A nanobody against an alphaproteobacterial transcriptional regulator, replacement by replacement

Target, a transcriptional regulator from Alphaproteobacteria (possibly one domain of it): MRTTLSSLALLAGLLASAGLAHSARAAELVMLEQQGCEWCAMWHEQIGPIYPKTEEGRRAPLRQVDIHAPMPDDLSEIRSDHFTPTFVLVEDGVEIGRIRGYPGEDFFWGCWAGFWRIWTRPRRSEAPWRCRMRPHDS
Starting binder, a nanobody numbered sequentially along its chain: QVQLVESGGGLVQPGGSLRLSCAASRSVSSMIYVGWYRQAPGKERESVASHIEGDPPKYADSVKGRFTISRDNAKNTVYLQMNSLKPEDTAVYYCTTLDYDEGEFSWGQGTQVTVSS

This is the structural model for those sequences.
């Protein structure tokens, strides 16, 4: 019992240290897009040049995926979406959230703040978080 | 669905002040984004002020130093304080929010602001 308790204490200490080193996970922002998509072009014009320089872009680098091409093997578990652009936050091959559409910069960055909340607070739902615009009569 | 109701618009002289209110049907403390847009006649809708959780507020260049976005969690309300109003601020002002629980951006119906001598 004393040797097992000492071993558990050492393992707990080592796991805590490994946990600190493991605090950040690799993620990607998968942009489902297609040729001729006007909203995709708007995103590339307005956000694309700055995205890799942001904290968001460093945390989840952009990965562009053409919806008409076969899904890459490492993304085989990701549901495709014919609505473009759709942005899928993927961590270790698993979708944890998505942004459907791009009506403007405030929408994109607001939805991205939802991704930050996923990582900073315990998730209760098994389904990936979804962010979308409700139709609005303008 | 989140419902948003704007109020506080009206007719005001140049140099005057107005405070717009946006009452939300859900707690504003759960809203990771709040914003104000405006649309003047014959123009595209434009962002005026926004606040994303964890970030400082942002403002359009045309309103910096004159407008202030805020929220009051106890009253479940988002505000836009508008000072030193100009005729070019004349527009319909819309409140918008993103509620984390629903993951949906919502819009109000708008409130008219008219700045005229």
């Amino acid at each position: 019992m004393r040797t097992t308790l000492s071993s558990l204490a050492l393992l707990a200490g080592l796991l805590a240290s490994a946990g600190l080193a493991h605090s950040a996970r690799a993620a990607e922002l998968v942009m489902l897009e297609q040729q001729g998509c006007e909203w995709c072009a708007m995103w590339h014009e307005q956000i694309g040049p700055i995205y890799p320089k942001t904290e968001e872009g460093r945390r989840a680098p952009l990965r562009q995926v053409d919806i008409h091409a076969p899904m890459p093997d490492d993304l085989s578990e990701i549901r495709s979406d014919h609505f473009t652009p759709t942005f899928v936050l993927v961590e270790d091959g698993v979708e944890i959230g998505r942004i459907r559409g791009y009506p403007g910069e405030d929408f994109f960055w607001g939805c991205w703040a939802g991704f930050w909340r996923i990582w900073t607070r315990p998730r209760r739902s098994e389904a990936p978080w979804r962010c979308r615009m409700r139709p609005h009569d303008s | 669905q989140v419902q948003l109701v704007e109020s506080g618009g009206g007719l005001v002289q140049p140099g005057g002040s107005l405070r717009l209110s946006c009452a939300a049907s859900r707690s504003v403390s759960s809203m990771i984004y709040v914003g104000w847009y405006r649309q003047a006649p014959g123009k595209e809708r434009e962002s005026v002020a926004s606040h994303i959780e964890g970030d400082p507020p942002k403002y359009a260049d045309s309103v910096k130093g004159r407008f202030t976005i805020s929220r009051d969690n106890a009253k479940n309300t988002v505000y836009l304080q508008m000072n030193s109003l100009k005729p070019e601020d004349t527009a319909v002002y819309y409140c918008t929010t993103l509620d984390y629980d629903e993951g949906e951006f919502s819009w109000g119906q708008g409130t008219q602001v008219t700045v005229s001598s």

Every structure and every binding outcome described here is a computer prediction; nothing was measured in a laboratory.

1. The first mutant is Ile32Lys + Gly103Ala. In the starting design, Ile32 in CDR1 packs against the target's Ala113, Arg117 and Trp129, while Gly103 in CDR3 pairs backbone to backbone with the target's Arg132. Now, when it comes to Ile32Lys + Gly103Ala, binding to the target is predicted to get much worse. The model settles on no reliable pose, so the new contacts cannot be described. A likely contributor is charge: lysine brings a positive group to a mostly nonpolar spot beside the target's Arg117, which is also positive. The starting design remains the working design.

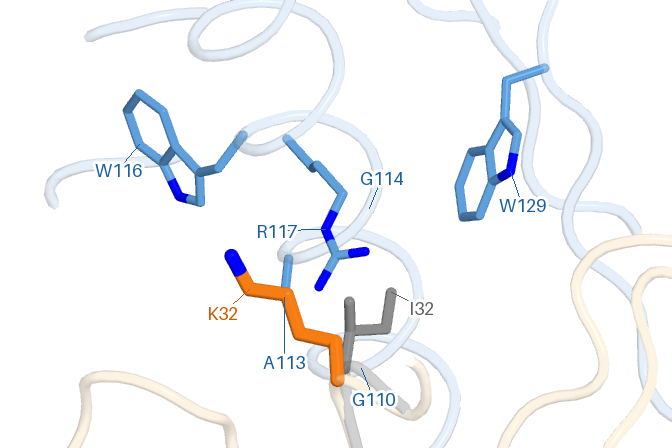
Ile32Lys laid onto the earlier design's pose, near the target's Ala113, Arg117 and Trp129, with the old side chain gray, the new one orange and the target's residues blue. Throughout, dashed lines are the polar contacts of just the one model drawn; a bond that most other predictions lack is treated as absent in the text.

2. Next comes Tyr100Ile + Glu104Asp, both in CDR3. Tyr100 packs on the target's Gly114, Arg117 and Trp129, and its backbone hydrogen-bonds to Trp129. Glu104 forms a salt bridge with the target's Arg132 and packs on Arg134. Assessed Tyr100Ile + Glu104Asp; the binder is predicted to underperform the working design by a wide margin. Asp104 keeps the salt bridge to Arg132 and adds one to Arg134, but Ile100 no longer packs on Trp129. The loss of the aromatic ring may matter most, though the pair was not separated. Neither replacement is kept.

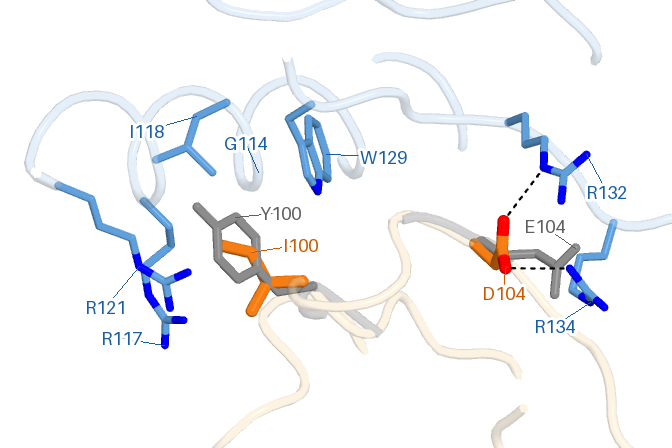
Tyr100Ile and Glu104Asp, with the target's Arg117, Trp129, Arg132 and Arg134.

3. The third mutant is Glu53Ile + Tyr100Trp. Glu53, in CDR2, forms salt bridges with the target's Arg117 and Arg121; Tyr100 has the contacts just described. With Glu53Ile + Tyr100Trp introduced, the computed affinity of the binder for the target falls sharply. Again no dependable pose emerges. Isoleucine cannot replace a negative charge facing two arginines, which probably hurts, but the larger ring of Trp100 may share the blame. The working design is unchanged.

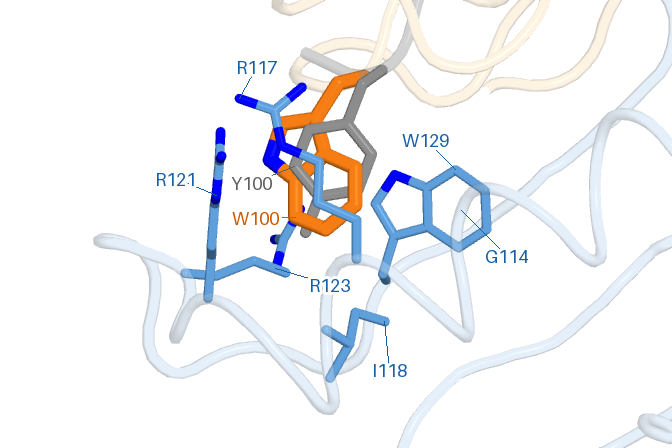
Tyr100Trp, with the target's Gly114, Arg117 and Trp129.

4. Ile32Leu + Pro56Gly returns to CDR1 and adds a CDR2 position. Ile32 packs on the target's Ala113, Arg117 and Trp129, whereas Pro56 has no lasting contact with the target. Annotation for the binder: Ile32Leu + Pro56Gly is expected to make it bind the target better. Leu32 keeps all three neighbors and also reaches Gly114, and the backbone of Ser30 gains a hydrogen bond to Arg117. Leucine preserves the nonpolar character of the site in a different shape, which may help; Gly56 still touches nothing, so its share is unknown. Both replacements are carried forward.

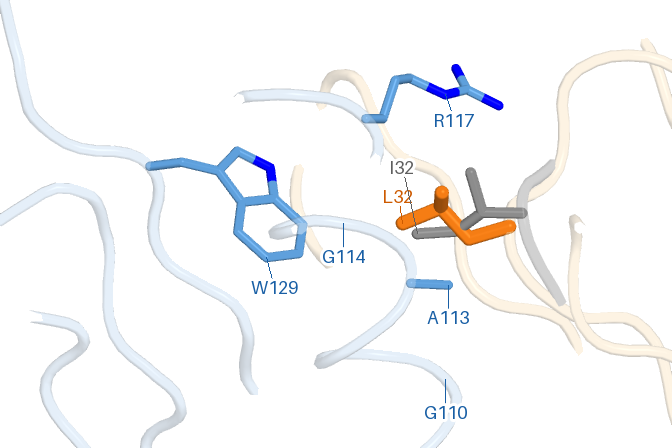
Ile32Leu, with the target's Ala113, Gly114, Arg117 and Trp129.

5. On that new working design, the next mutant is Ile52Leu + Tyr100Phe. Ile52, in CDR2, packs on the target's Trp109 and Gly110. Tyr100 now packs on Gly114, Arg117, Ile118, Arg123 and Trp129, with its backbone bonded to Trp129. Honestly, the Ile52Leu + Tyr100Phe mutant looks like a wash in the predictions. Leu52 keeps Trp109 but not Gly110; Phe100 keeps everything except Arg123. Phenylalanine is tyrosine without the hydroxyl, so the aromatic surface survives, which fits the small effect. Neither replacement is adopted.

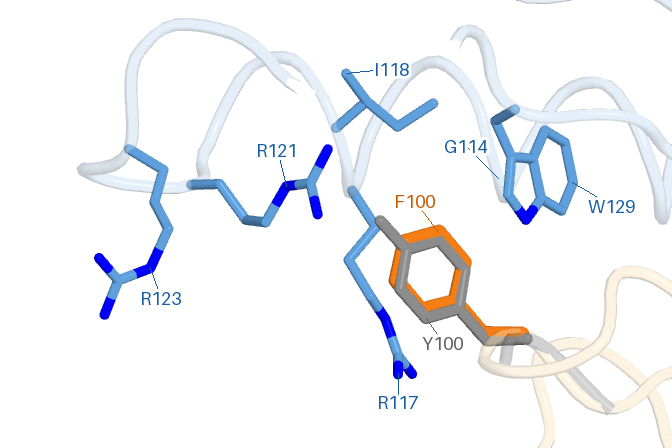
Tyr100Phe, with the target's Gly114, Arg117, Ile118, Arg123 and Trp129.

6. Tyr33Leu + Glu102Gln follows. Tyr33, in CDR1, packs on and hydrogen-bonds to the target's Asp106; Glu102, in CDR3, makes only glancing contact with Arg130 and Arg132. With the working design as the baseline, Tyr33Leu + Glu102Gln is predicted to raise affinity for the target. Leu33 gives up the hydrogen bond but packs on both Asp106 and Gly110. The backbone of Gln102 bonds to Arg132, and Ser50 now hydrogen-bonds to Asp106. A mid-sized nonpolar side chain may suit the surface around Gly110, although the two replacements were not tested apart. Both are carried forward.

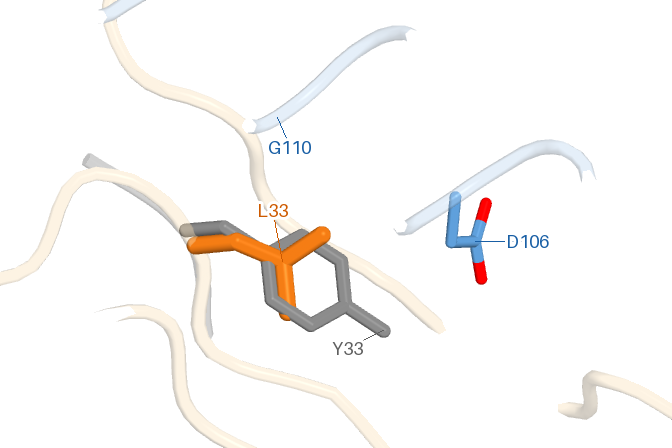
Tyr33Leu, with the target's Asp106 and Gly110.

7. The next mutant is Ser30Phe + Gly103Ser. The backbone of Ser30, in CDR1, hydrogen-bonds to the target's Arg117, and Gly103 still pairs with the backbone of Arg132. Now, when it comes to Ser30Phe + Gly103Ser, binding to the target is predicted to get much worse. Phe30 packs on Arg117 in place of the backbone bond. Ser103 packs on Trp129 and its side chain bonds to the backbone of Arg130, but the pairing with Arg132 is gone. Glycine's lack of a side chain may be what allows that pairing. The working design stands.

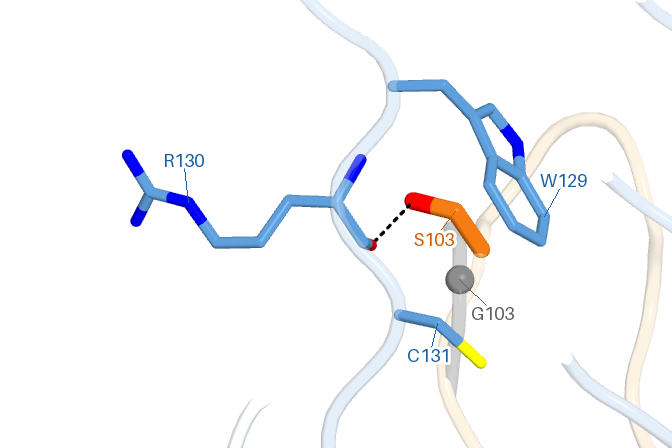
Gly103Ser, with the target's Trp129, Arg130 and Cys131.

8. Tyr100Arg + Gly103Asn changes two CDR3 positions at once. Tyr100 packs on the target's Gly114, Arg117, Ile118 and Trp129, and Gly103 keeps its backbone pairing with Arg132. Assessed Tyr100Arg + Gly103Asn; the binder is predicted to fall far short of the working design. The predicted complex is too uncertain to read contacts from. Arginine puts a positive charge where an aromatic ring sat beside the target's Arg117, a likely source of repulsion. Neither replacement is kept.

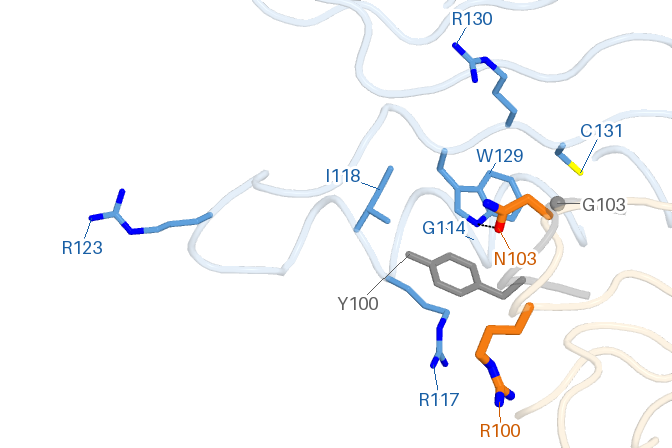
Tyr100Arg and Gly103Asn, with the target's Arg117, Ile118, Trp129 and Arg130.

9. Ser50Gly + Tyr100Met comes next. Ser50, in CDR2, hydrogen-bonds to the target's Asp106, and Tyr100 has the same contacts as before. With Ser50Gly + Tyr100Met introduced, the predicted affinity of the binder for the target drops steeply. Gly50 has no stable contact, so the link to Asp106 is lost. Met100 keeps every neighbor except Ile118, and its backbone bond to Trp129 survives. Contacts alone do not account for so large a drop; methionine's lack of an aromatic ring may be part of it. The working design does not change.

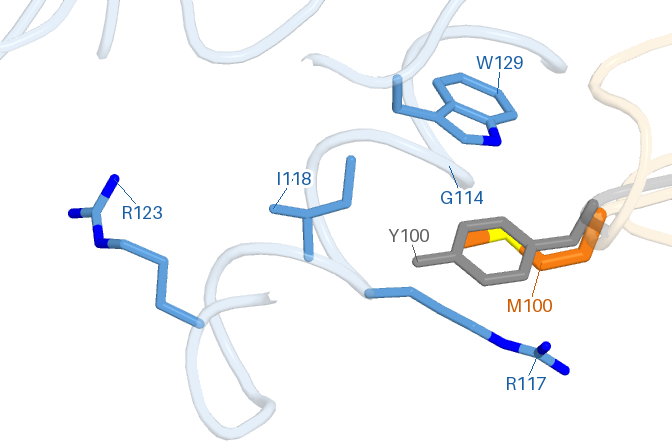
Tyr100Met, with the target's Gly114, Arg117, Ile118 and Trp129.

10. The tenth mutant is Leu33Phe + Phe105Tyr. Leu33 packs on the target's Asp106 and Gly110. Phe105, in CDR3, packs on Phe107 and pairs backbone to backbone with Arg132 and Arg134. Annotation for the binder: Leu33Phe + Phe105Tyr is expected to make it bind the target worse. Tyr105 actually gains contacts, with side-chain hydrogen bonds to the backbone of Asp106 and Phe107 and packing on Met133. Phe33, however, loses Gly110, and Ser50 loses its bond to Asp106. The bulkier ring at 33 may be the problem, but the pair leaves this open. Both are dropped.

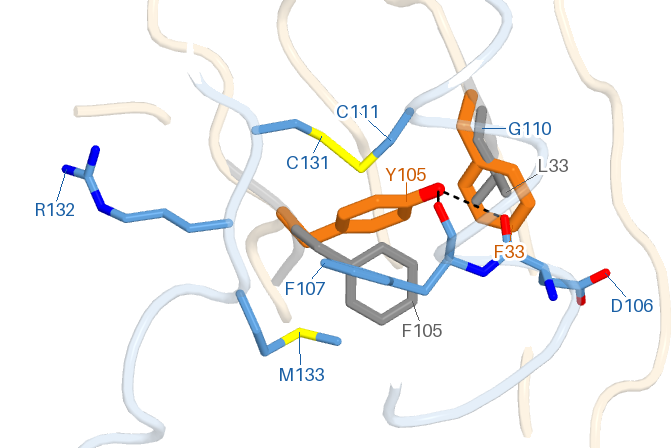
Leu33Phe and Phe105Tyr, with the target's Asp106, Phe107, Gly110 and Met133.

11. Leu32Val + Leu33Phe alters two neighbors in CDR1. Leu32 packs on the target's Ala113, Gly114 and Trp129; Leu33 packs on Asp106 and Gly110. Honestly, the Leu32Val + Leu33Phe mutant looks like a big step backward in the predictions. Val32 touches Arg117 but loses Trp129, while Phe33 this time keeps both of its neighbors. Ser50 again loses Asp106. Valine is smaller than leucine, which may explain the lost packing on Trp129. The working design is retained.

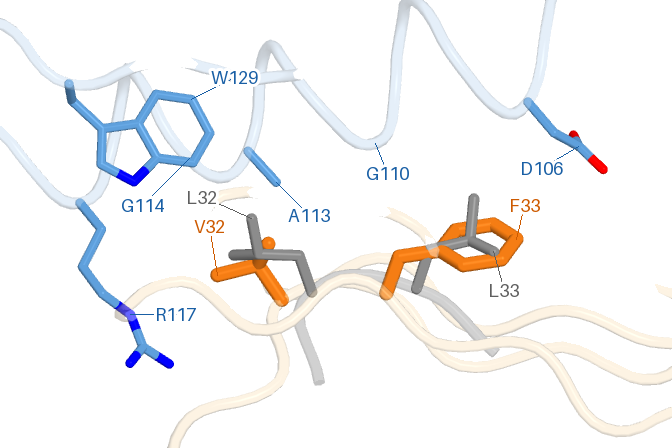
Leu32Val and Leu33Phe, with the target's Asp106, Gly110, Ala113 and Trp129.

12. Leu98Asp + Tyr100Leu goes back to CDR3. Leu98 packs on the target's Gly110, Cys111 and Cys131, and Tyr100 on Gly114, Arg117, Ile118 and Trp129. With the working design as the baseline, Leu98Asp + Tyr100Leu is predicted to lower affinity for the target severely. No trustworthy arrangement of the complex results. Aspartate places a charge where a nonpolar side chain was packed, a probable cause, though the loss of the ring at 100 comes with it. Neither replacement is kept.

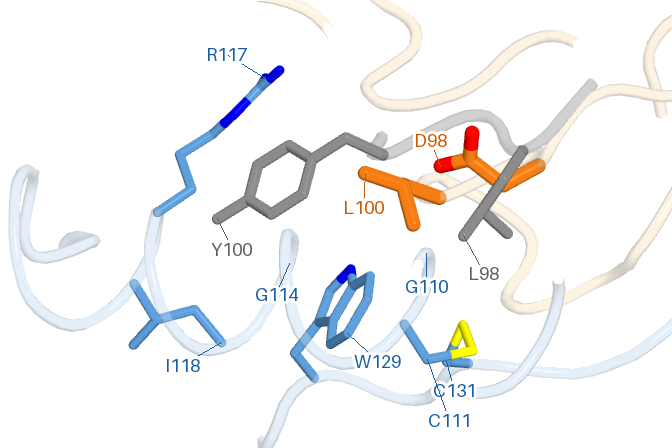
Leu98Asp and Tyr100Leu laid onto the earlier design's pose, with the target's Gly110, Cys111, Trp129 and Cys131.

13. Ser50Arg + Tyr100Phe revisits two positions. Ser50 hydrogen-bonds to the target's Asp106; Tyr100 packs on Gly114, Arg117, Ile118 and Trp129. Now, when it comes to Ser50Arg + Tyr100Phe, binding to the target is predicted to get better. Arg50 forms a salt bridge with Asp106 and packs on it, while Phe100 keeps all of tyrosine's contacts. Arg45, in the framework, also bonds to the backbone of His136 and Asp137. The opposite charges of Arg50 and Asp106 offer a plausible reason, especially as Tyr100Phe was part of a neutral pair earlier. Both are carried forward.

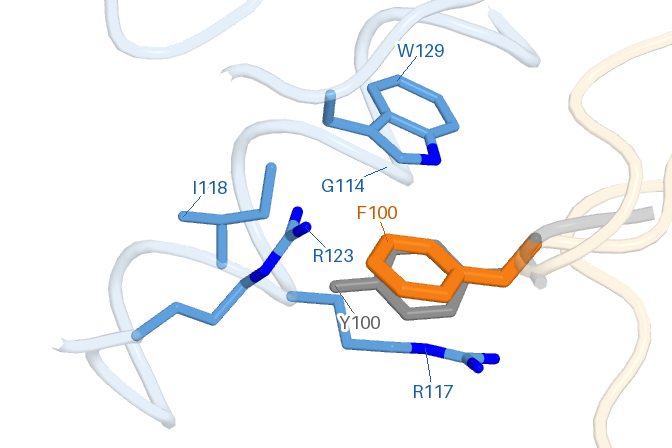
Tyr100Phe, with the target's Gly114, Arg117, Ile118 and Trp129.

14. Next is Leu33Val + Ile52Val. Leu33 packs on the target's Asp106 and Gly110, and Ile52 on Trp109 and Gly110. Assessed Leu33Val + Ile52Val; the binder is predicted to underperform the working design by a wide margin. Val33 keeps only Gly110, and Val52 merely grazes its neighbors. Arg45 loses its bonds to His136 and Asp137. Both side chains have been shortened, which may leave the surface poorly filled. The working design stays in place.

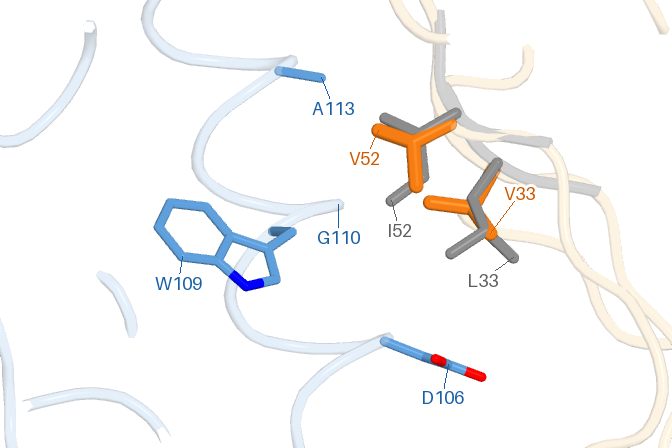
Leu33Val and Ile52Val, with the target's Asp106, Trp109, Gly110 and Ala113.

15. Ser30Ala + Ile52Val repeats one of those replacements with a new partner. The backbone of Ser30 bonds to the target's Arg117, and Ile52 packs on Trp109 and Gly110. With Ser30Ala + Ile52Val introduced, the predicted affinity of the binder for the target holds about steady. All of these contacts persist. The bond at position 30 comes from the backbone, so losing the serine hydroxyl would be expected to matter little. The result also makes Leu33Val the likelier culprit in the previous mutant. Neither replacement is adopted.

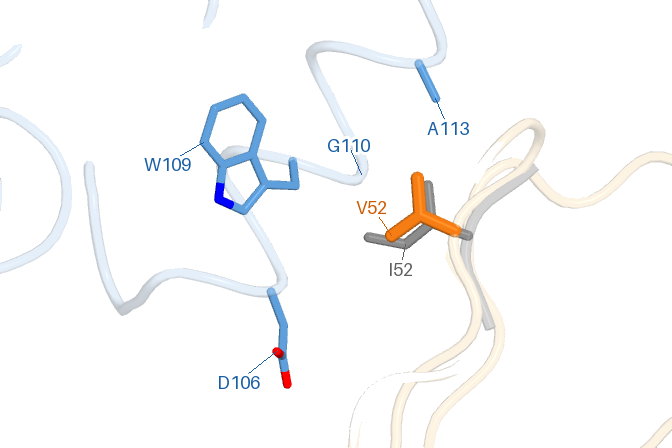
Ile52Val, with the target's Trp109, Gly110 and Ala113.

The best design overall is therefore the one from the thirteenth mutant, carrying Ile32Leu, Tyr33Leu, Ser50Arg, Pro56Gly, Tyr100Phe and Glu102Gln. It is predicted to bind far better than the starting design.

Final design: QVQLVESGGGLVQPGGSLRLSCAASRSVSSMLLVGWYRQAPGKERESVARHIEGDGPKYADSVKGRFTISRDNAKNTVYLQMNSLKPEDTAVYYCTTLDFDQGEFSWGQGTQVTVSS

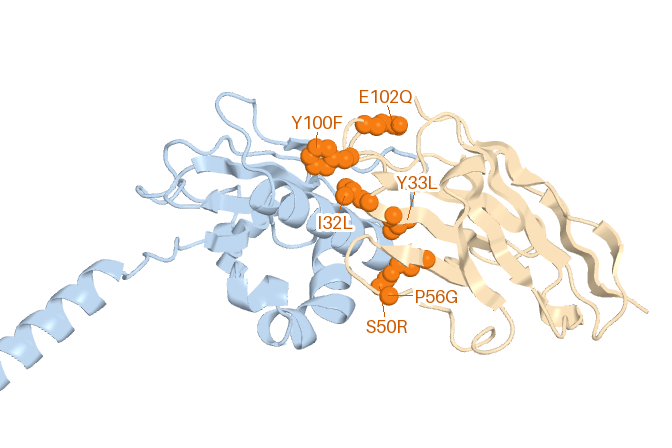
The whole final complex, with the target pale blue, the binder pale orange and the side chains that differ from the start shown as orange spheres.

What this target wants from a binder, as far as the predictions go, is a nonpolar core with charges matched around it. For the core, they favor leucine at 32 and 33, against the helix residues Asp106 to Arg117 and Trp129; valine or phenylalanine at 33 appeared only in weaker pairs. Position 52 tolerates isoleucine, leucine or valine, depending on its partner. Leu98 fits the nonpolar patch around Cys111 and Cys131. Position 100 favors tyrosine or phenylalanine: every pair with isoleucine, leucine, methionine, arginine or tryptophan there fared far worse.

Around the core, the predictions favor arginine at 50 to meet Asp106, and glutamates at 53 and 104 to meet Arg117 and Arg132. Gly103 is best left alone, since alanine, serine and asparagine all came in pairs that lost heavily. The things to avoid are charge in the nonpolar core, a side chain at 103, and the loss of the ring at 100. Because replacements were always made in pairs, each of these lessons is a strong hint rather than an isolated effect.